A binder that lies along helices has no deep pocket to fill. It has to cover a long strip of mostly hydrophobic side chains while accommodating the serines, threonines and charged residues scattered along it. This is the problem posed by the target here, a methyl-accepting transducer domain-containing protein from Bacillota.

The target sequence, possibly a single domain of the protein: MRASSQELAAISKESADIAKTAFLDVSKTTQILELINHIAQQTNLLGLNAAIESARAGEHGRGFSVVASEVRKLAIESKNSTEKIKEFINKFQVSIESVRKNVEQSAIITQEQANATQGIAEMLENIQMIGQKLSEEGKKSIR

The starting design, a three-helix minibinder of 76 residues: MLKKIAKILNDHDKASKKLQKAVDDKDLKDARKAAKDILKAFVKAFKLLEDNMKDPDDIKKEAKKMIKKAKKVINS

Here is the predicted structure of the unmutated complex.
């Protein structure tokens, strides 16, 4: 019983460490998403400028119009993709935090149970000592 | 991770300046080359994302999708 409480405490600490590592991974992922969003915004603006210049060039600008369109399309799709990934990350963070809180609460309850068990063990030791003294007193009274 | 992000930002910035110059010079061949270099910077960014997220699979699938789309344009 006390060994089981120690095992649960160890599992709780390991779970907290895993949650910390997961939060660090989310932080790195968020930095990469910010990079993608930043270059998508700059690429979209650059594509718009290229599209404007292609319109000013008339028929000679048709090749530039294709380049502008493809660049902007990828930039827009990349930004949409980062939004989807942010949504997945938010769900992941909520799940990690929920697991962390549940493990922490279980560790608290386990520690309270261990303390109560130790208290009971101490009371049993005292009862055994009183019983031994009573038995010794009874023996003296018979002989 | 900051060094890898900075490298990709630098690659994108260089390619963006080349595209702007090619547009200004009306050099379609250089514009296409610069555009391909811009798309390669996106591929590097999504690959960094894919490598950083071993789980969950949903993030990996989205990153792989964007890498595939960018490579299709690069190779066209």
């Amino acid at each position: 019983m006390r060994a089981s409480s120690q095992e649960l405490a160890a599992i709780s600490k390991e779970s907290a460490d895993i949650a910390k590592t997961a939060f660090l991974d989310v932080s790195k992922t968020t930095q990469i998403l910010e990079l993608i969003n930043h270059i998508a915004q700059q690429t979209n603006l650059l594509g718009l400028n290229a599209a404007i210049e292609s319109a000013r060039a008339g028929e000679h600008g048709r090749g530039f119009s294709v380049v502008a369109s493809e660049v902007r399309k990828l930039a827009i799709e990349s930004k949409n993709s980062t939004e989807k990934i942010k949504e997945f990350i938010n769900k992941f963070q909520v799940s990690i935090e929920s697991v962390r809180k549940n493990v922490e609460q279980s560790a608290i309850i386990t520690q309270e149970q261990a303390n109560a068990t130790q208290g009971i063990a101490e009371m049993l030791e005292n009862i055994q000592m009183i019983g031994q003294k009573l038995s010794e007193e009874g023996k003296k009274s018979i002989r | 991770m900051l060094k890898k992000i900075a490298k990709i930002l630098n690659d994108h910035d260089k390619a963006s300046k080349k595209l702007q110059k090619a547009v200004d010079d009306k050099d379609l061949k250089d514009a296409r080359k610069a555009a391909k270099d811009i798309l390669k910077a996106f591929v590097k960014a999504f690959k960094l994302l894919e490598d950083n997220m071993k789980d969950p699979d949903d993030i990996k699938k989205e990153a792989k999708k964007m890498i595939k789309k960018a490579k299709k344009v690069i190779n066209s």

Every structure and every effect on binding described here is computed rather than measured. Each variant makes replacements in the running best binder, which at first is the starting design.

## Variant 1: F46T

Phe46, on binder helix 2, rests against target Ile36, Ser78 and Ser81. What does F46T do?

Predicted affinity decreases sharply, and the binder can no longer be placed reliably. Threonine is probably too small to cover the surface under the ring. Phe46 stays.

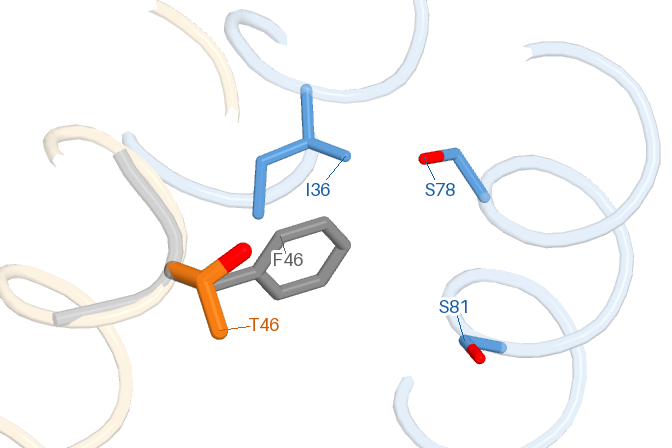
F46T beside target Ile36, Ser78 and Ser81, with the old side chain gray, the new one orange and target residues blue. Throughout, dashed lines are the polar contacts of just the one model drawn; the text counts only contacts that most of the models share.

## Variant 2: K26E

Lys26, in a binder loop, lies against target Phe64. Does reversing its charge with K26E matter?

Predicted binding is essentially unchanged. Glu26 still meets Phe64, and binder Val73 gains contact with target Glu70. The sign of this charge seems unimportant, and the starting design remains the running best.

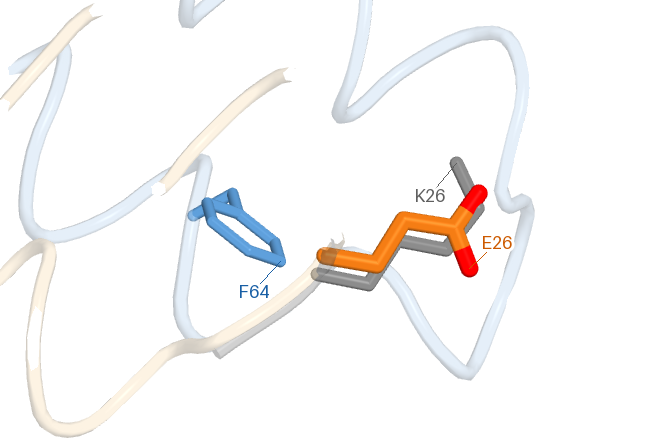
K26E next to target Phe64.

## Variant 3: L49G+D58T

Binder Leu49 (helix 2) touches target Thr29, Ile32 and Leu33, while binder Asp58 (helix 3) touches target Phe88. How does L49G+D58T fare?

It is predicted to bind more weakly and is dropped. No dependable model of the complex emerges. Glycine removes a hydrophobic side chain and may loosen the helix, though either replacement could be responsible.

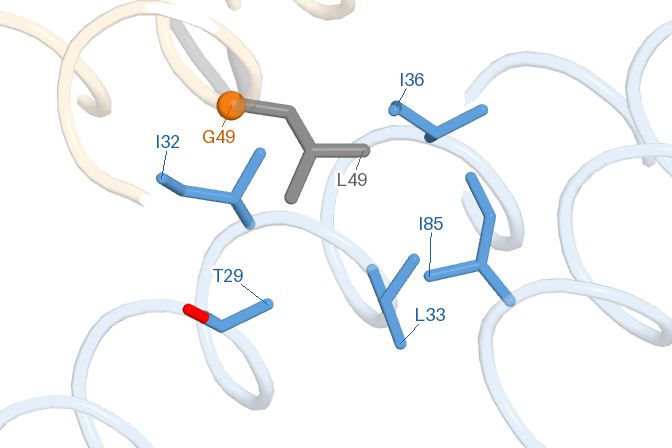
L49G among target Thr29, Ile32, Leu33, Ile36 and Ile85.

## Variant 4: F42Q

Phe42, on binder helix 2, nestles among target Ile39, Ala40, Thr43, Leu74 and Ser78. What follows from F42Q?

The modelled interaction gets much weaker, leaving the binder's position uncertain. The ring spans both target helices, and a flexible polar amide is probably a poor substitute in so buried a spot. Phe42 is retained.

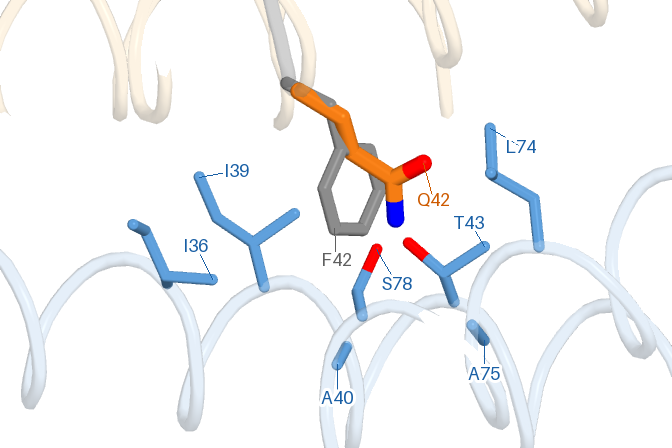
F42Q surrounded by target Ile39, Ala40, Thr43, Leu74 and Ser78.

## Variant 5: L49V+V73I

Binder Leu49 contacts target Thr29, Ile32 and Leu33, and Val73 on binder helix 3 only grazes target Glu70. What happens with L49V+V73I?

Predicted affinity increases greatly, making this the running best. Val49 keeps only Ile32, while Ile73 settles against Glu70. Elsewhere, binder Ile5, Asn52 and Met53 pick up target Ile32, Lys28 and Phe92, respectively, while binder Lys26 draws back from target Phe64 and Asn52 leaves Ile32. The smaller valine may let the helices seat differently, and isoleucine may extend the interface, but their contributions cannot be separated.

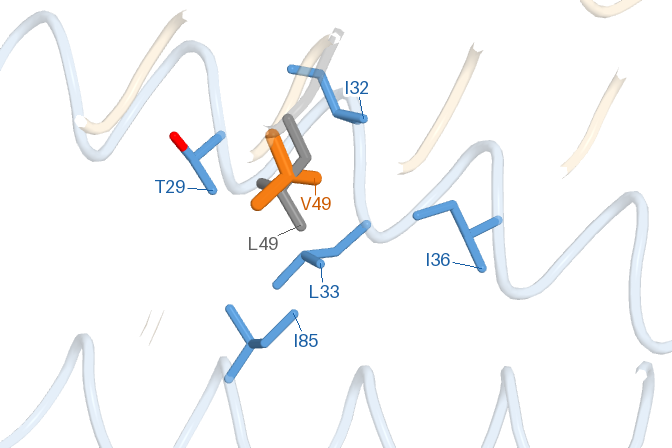
L49V facing target Thr29, Ile32, Leu33, Ile36 and Ile85.

## Variant 6: S16A+E62D

Binder Ser16 (helix 1) touches target Leu46. Binder Glu62 (helix 3) hydrogen-bonds to target Ser81 and lies along target Lys84 and Ile85. What is the effect of S16A+E62D?

Predicted binding is severely reduced, with no trustworthy arrangement of the chains, so neither replacement is kept. Aspartate may be too short to reach Ser81, although losing the Ser16 hydroxyl could also count.

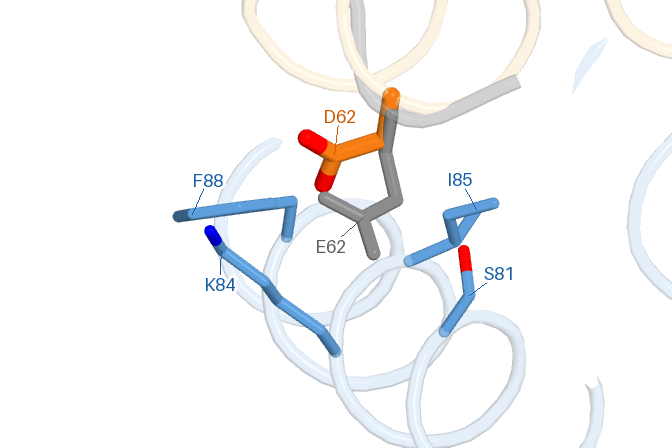
E62D near target Ser81, Lys84, Ile85 and Phe88.

## Variant 7: H12V+F46L

His12, on binder helix 1, hydrogen-bonds to target Thr43 and the backbone of target Ile39. Binder Phe46 covers target Ile36, Ser78 and Ser81. Where does H12V+F46L land?

It comes out far behind in the prediction, lacks a reliable placement and is set aside. Valine's side chain cannot form hydrogen bonds and leucine offers less surface than phenylalanine, so either or both may be to blame.

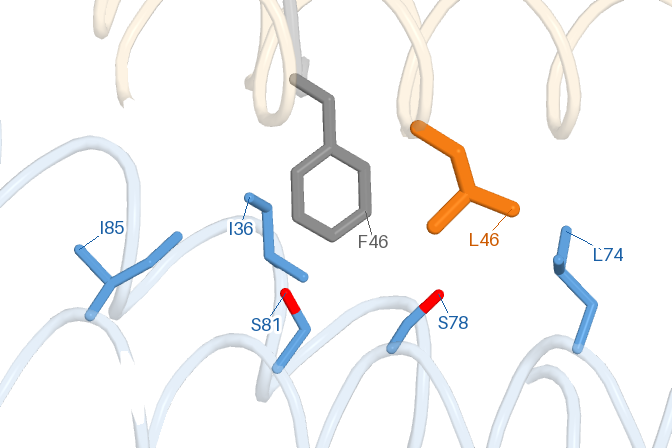
F46L, laid onto the earlier design's pose, near target Ile36, Ser78 and Ser81.

## Variant 8: V49G+E62D

Binder Val49 touches target Ile32, and binder Glu62 hydrogen-bonds to target Ser81. What comes of shortening both with V49G+E62D?

Predicted affinity decreases steeply, and the running best stands. The new contacts are too uncertain to read. Glycine at 49 and aspartate at 62 have each appeared in another losing pair, which casts suspicion on both without isolating either.

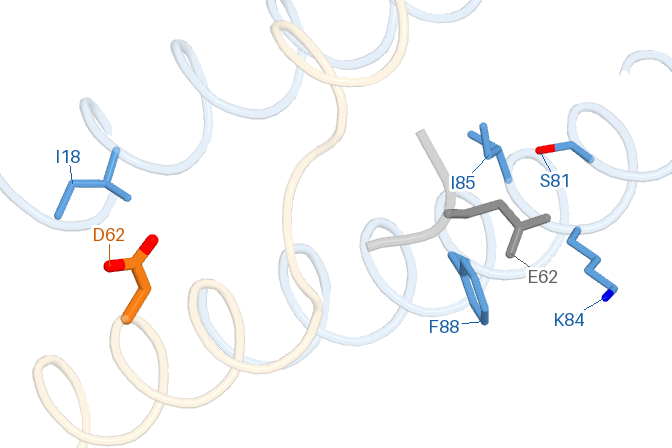
E62D, overlaid on the earlier design's pose, with target Ser81, Lys84, Ile85 and Phe88.

## Variant 9: I8F+L48M

Binder Ile8 (helix 1) meets target Leu35, and binder Leu48 (helix 2) meets target Ile32. How does the all-hydrophobic exchange I8F+L48M turn out?

The variant is predicted to bind far more weakly and is discarded. With no clear binding geometry, the cause is a guess: the ring may crowd Leu35, or flexible methionine may fit less snugly than leucine.

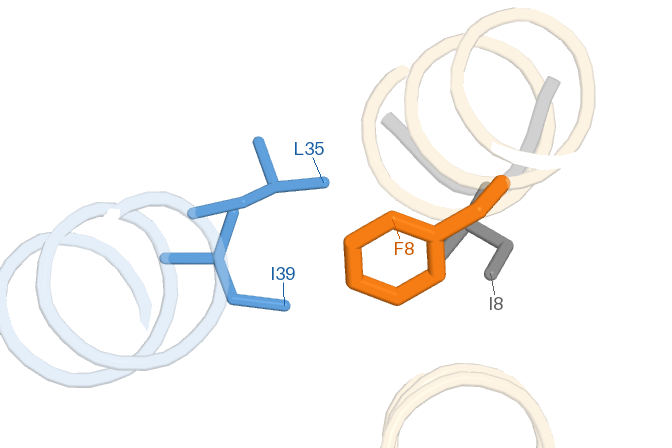
I8F alongside target Leu35 and Ile39.

## Variant 10: L39I

Leu39, on binder helix 2, leans on target Leu74. Does moving its branch point with L39I make a difference?

Predicted binding is improved, and L39I joins the running best. Binder Ile39 touches the same Leu74, so the contacts alone do not explain the gain. A closer match of shapes is one possibility.

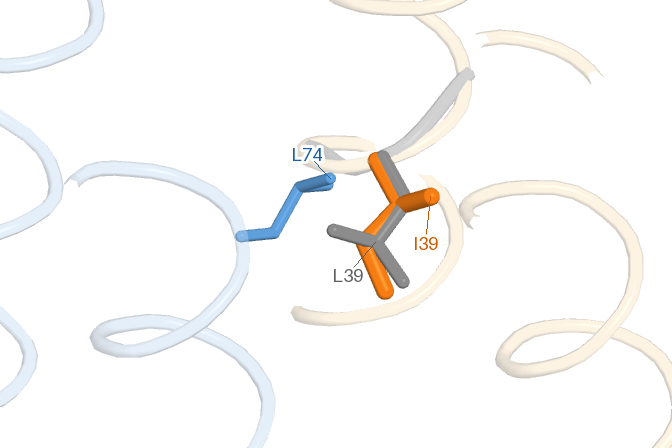
L39I against target Leu74.

## Variant 11: R32F+D55I

Binder Arg32 (helix 2) just brushes target Val67, as binder loop residue Asp55 does target Phe92. What does R32F+D55I bring?

The modelled interaction gets weaker, and the pair is dropped. Phe32 lies on target Val66 and Val67, but Ile55 only skims target Asp25 and Thr29. Binder Lys54 gains Asp25, while binder Met53 loses Asp25 and Thr29 and binder Ile5 loses target Ile32. A shifted loop may cost more than the ring adds.

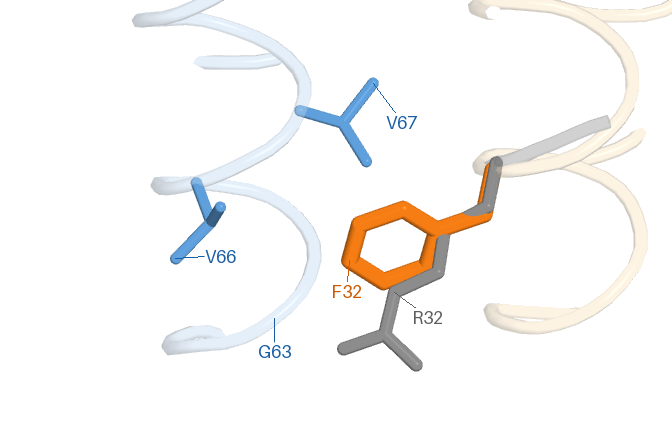
R32F by target Gly63, Val66 and Val67.

## Variant 12: F42D

Binder Phe42 sits between target Ile39, Ala40, Thr43, Leu74 and Ser78. What if F42D puts a charge there?

Predicted binding is greatly reduced, so Phe42 stays. Asp42 keeps Leu74 and hydrogen-bonds to Ser78 but gives up the rest, and binder His12 loses its bond to the target backbone. As with glutamine, a polar group apparently cannot make up for the ring's packing, and burying a charge probably adds a penalty.

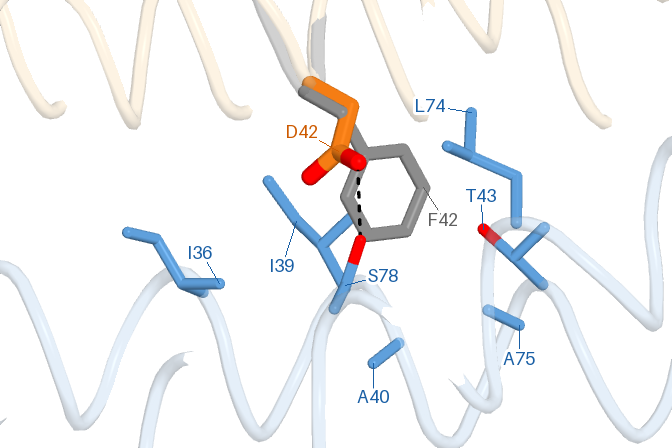
F42D amid target Ile39, Ala40, Thr43, Leu74 and Ser78.

## Variant 13: K26G

Binder Lys26 now hardly reaches target Phe64. What happens when K26G removes its side chain?

Predicted affinity holds about level, and the running best stands. Gly26 is just as marginal a neighbour of Phe64, suggesting that there is little here to lose.

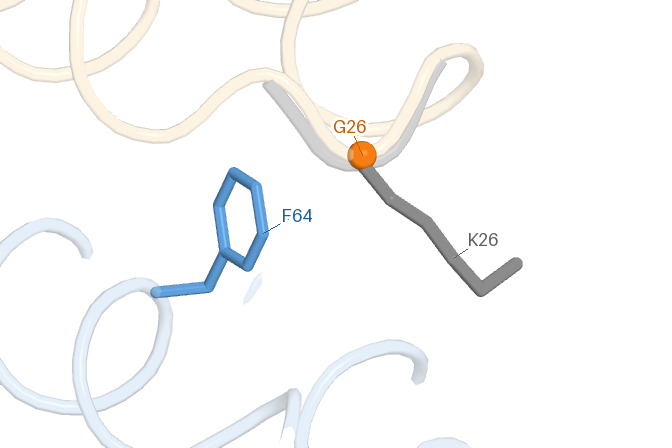
K26G near target Phe64.

## Variant 14: L19F

Leu19, on binder helix 1, contacts target Leu46. How does the bulkier side chain of L19F fare?

This variant is predicted to bind more tightly and becomes the running best. Phe19 keeps Leu46 and also reaches target Ala50 and Val67. The ring probably fills hydrophobic space between the target helices that leucine leaves open.

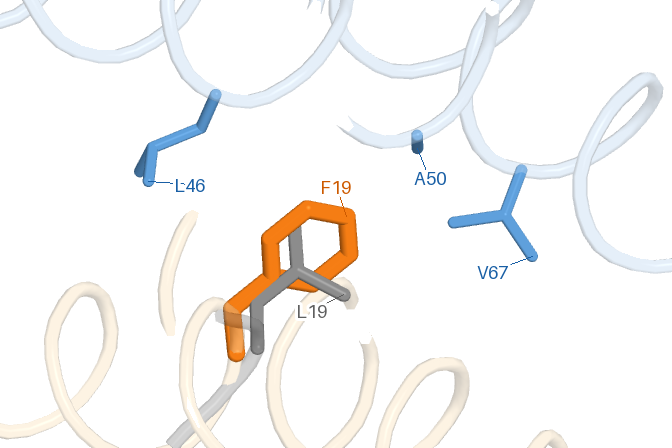
L19F with target Leu46, Ala50 and Val67.

## Variant 15: D58E

Binder Asp58 lies against target Phe88. What does lengthening it with D58E do?

The modelled interaction stays much the same, and the replacement is not adopted. Glu58 still meets Phe88, while binder Asn52 gains target Lys28 and binder Glu62 loses target Lys84. Either acid seems to serve.

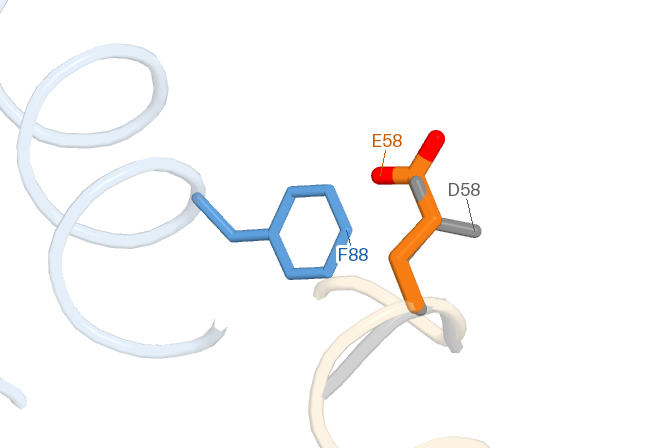
D58E beside target Phe88.

## Variant 16: K26G

In the running best, which now carries Phe19, binder Lys26 forms a salt bridge with target Glu53. What does K26G do in this setting?

Predicted binding is about unchanged, and Lys26 remains. Gly26 loses the bridge and only grazes target Phe64. The bridge may be worth little because water competes for exposed charges.

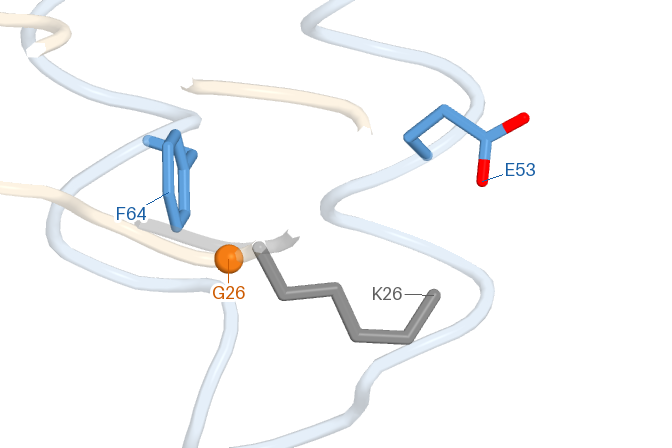
K26G with target Glu53 and Phe64.

## Variant 17: M66Q

Met66, on binder helix 3, touches target Glu77 and Ser81. How does M66Q compare?

It comes out roughly even in the prediction and is not carried forward. Gln66 keeps both contacts and hydrogen-bonds to Ser81, while binder Ala70 loses target Leu74. The new bond may only repay the cost of taking the amide out of water.

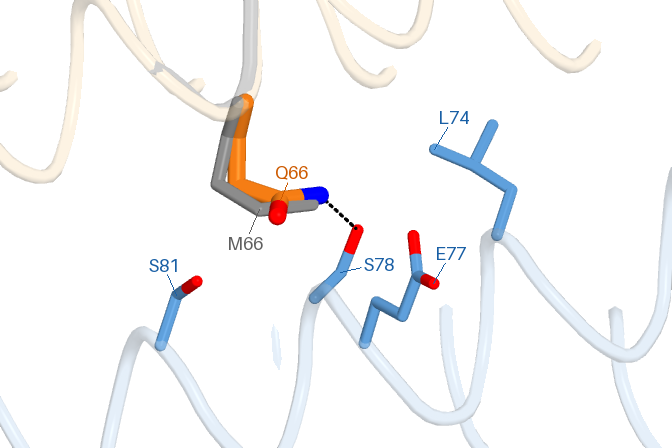
M66Q among target Leu74, Glu77, Ser78 and Ser81.

## Variant 18: A22G

Ala22, on binder helix 1, makes only glancing contact with target Phe64. Does A22G change anything?

Predicted affinity scarcely moves, and Ala22 is kept. Gly22 remains at the fringe of Phe64, so the methyl group probably contributes little.

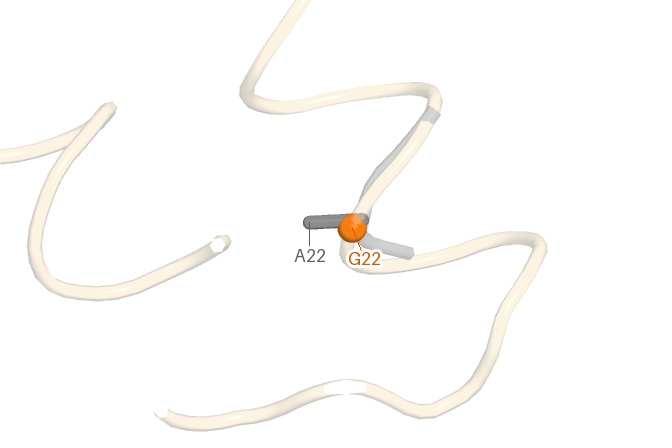
A22G, with no target residue close enough to be drawn.

## Variant 19: A22G+M66Q

Binder Ala22 skims target Phe64, and binder Met66 rests on target Glu77 and Ser81. What does the combination A22G+M66Q give?

Predicted binding is again about unchanged, and the running best stands. Gly22 stays peripheral. Gln66 hydrogen-bonds to target Ser78 and Ser81, while binder Lys69 loses its salt bridge to Glu77. These polar gains and losses may cancel, or may all be small.

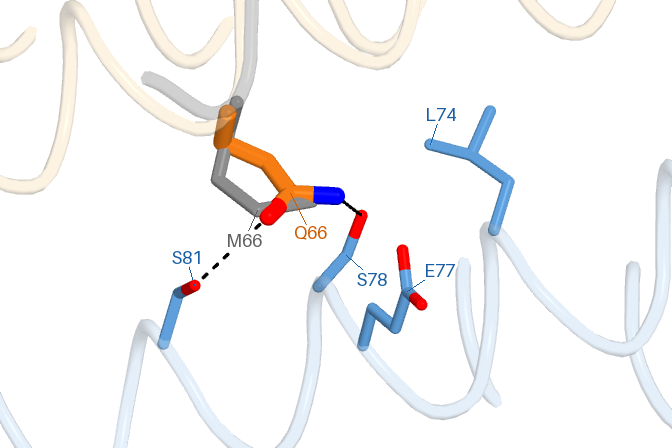
M66Q facing target Leu74, Glu77, Ser78 and Ser81.

## What this target wants

The overall best is variant 14, which carries L19F+L39I+L49V+V73I and is predicted to bind far more tightly than the starting design, with a confidently modelled interface.

Its sequence: MLKKIAKILNDHDKASKKFQKAVDDKDLKDARKAAKDIIKAFVKAFKLVEDNMKDPDDIKKEAKKMIKKAKKIINS

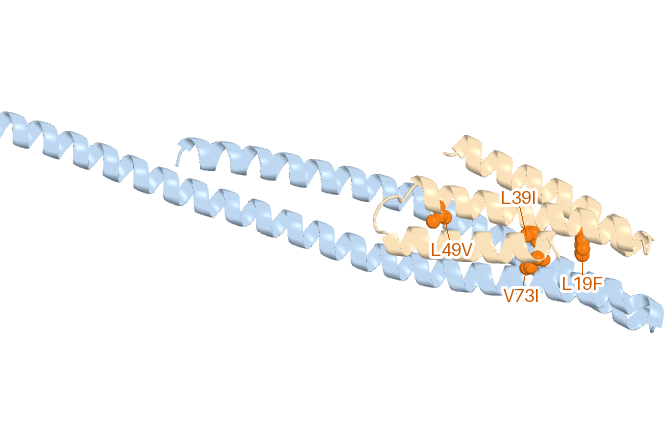
The whole final complex, with the target pale blue, the binder pale orange and side chains that differ from the start as orange spheres.

The predictions favor aromatic side chains that bridge the two target helices. Binder Phe42 and Phe46 anchor the centre, around target Ile36, Ile39, Leu74 and Ser78, and binder Phe19 covers target Leu46, Ala50 and Val67. Around these rings they favor branched hydrophobic residues: binder Ile39 against target Leu74, and binder Val49 and Ile73, whose benefit is seen only as a pair.

Binder His12 and Glu62, which hydrogen-bond to target Thr43 and Ser81, seem worth keeping, although the evidence comes from double replacements. Binder positions 22, 26, 58 and 66 tolerate the replacements tried, and neither extra hydrogen bonds at 66 nor the salt bridge at 26 makes a clear difference to predicted affinity.

The predictions argue most directly against smaller, polar residues at binder positions 42 and 46. Less certainly, they disfavor glycine at 49. They also caution against adding hydrophobic bulk indiscriminately, since I8F+L48M and R32F+D55I both reduce predicted binding.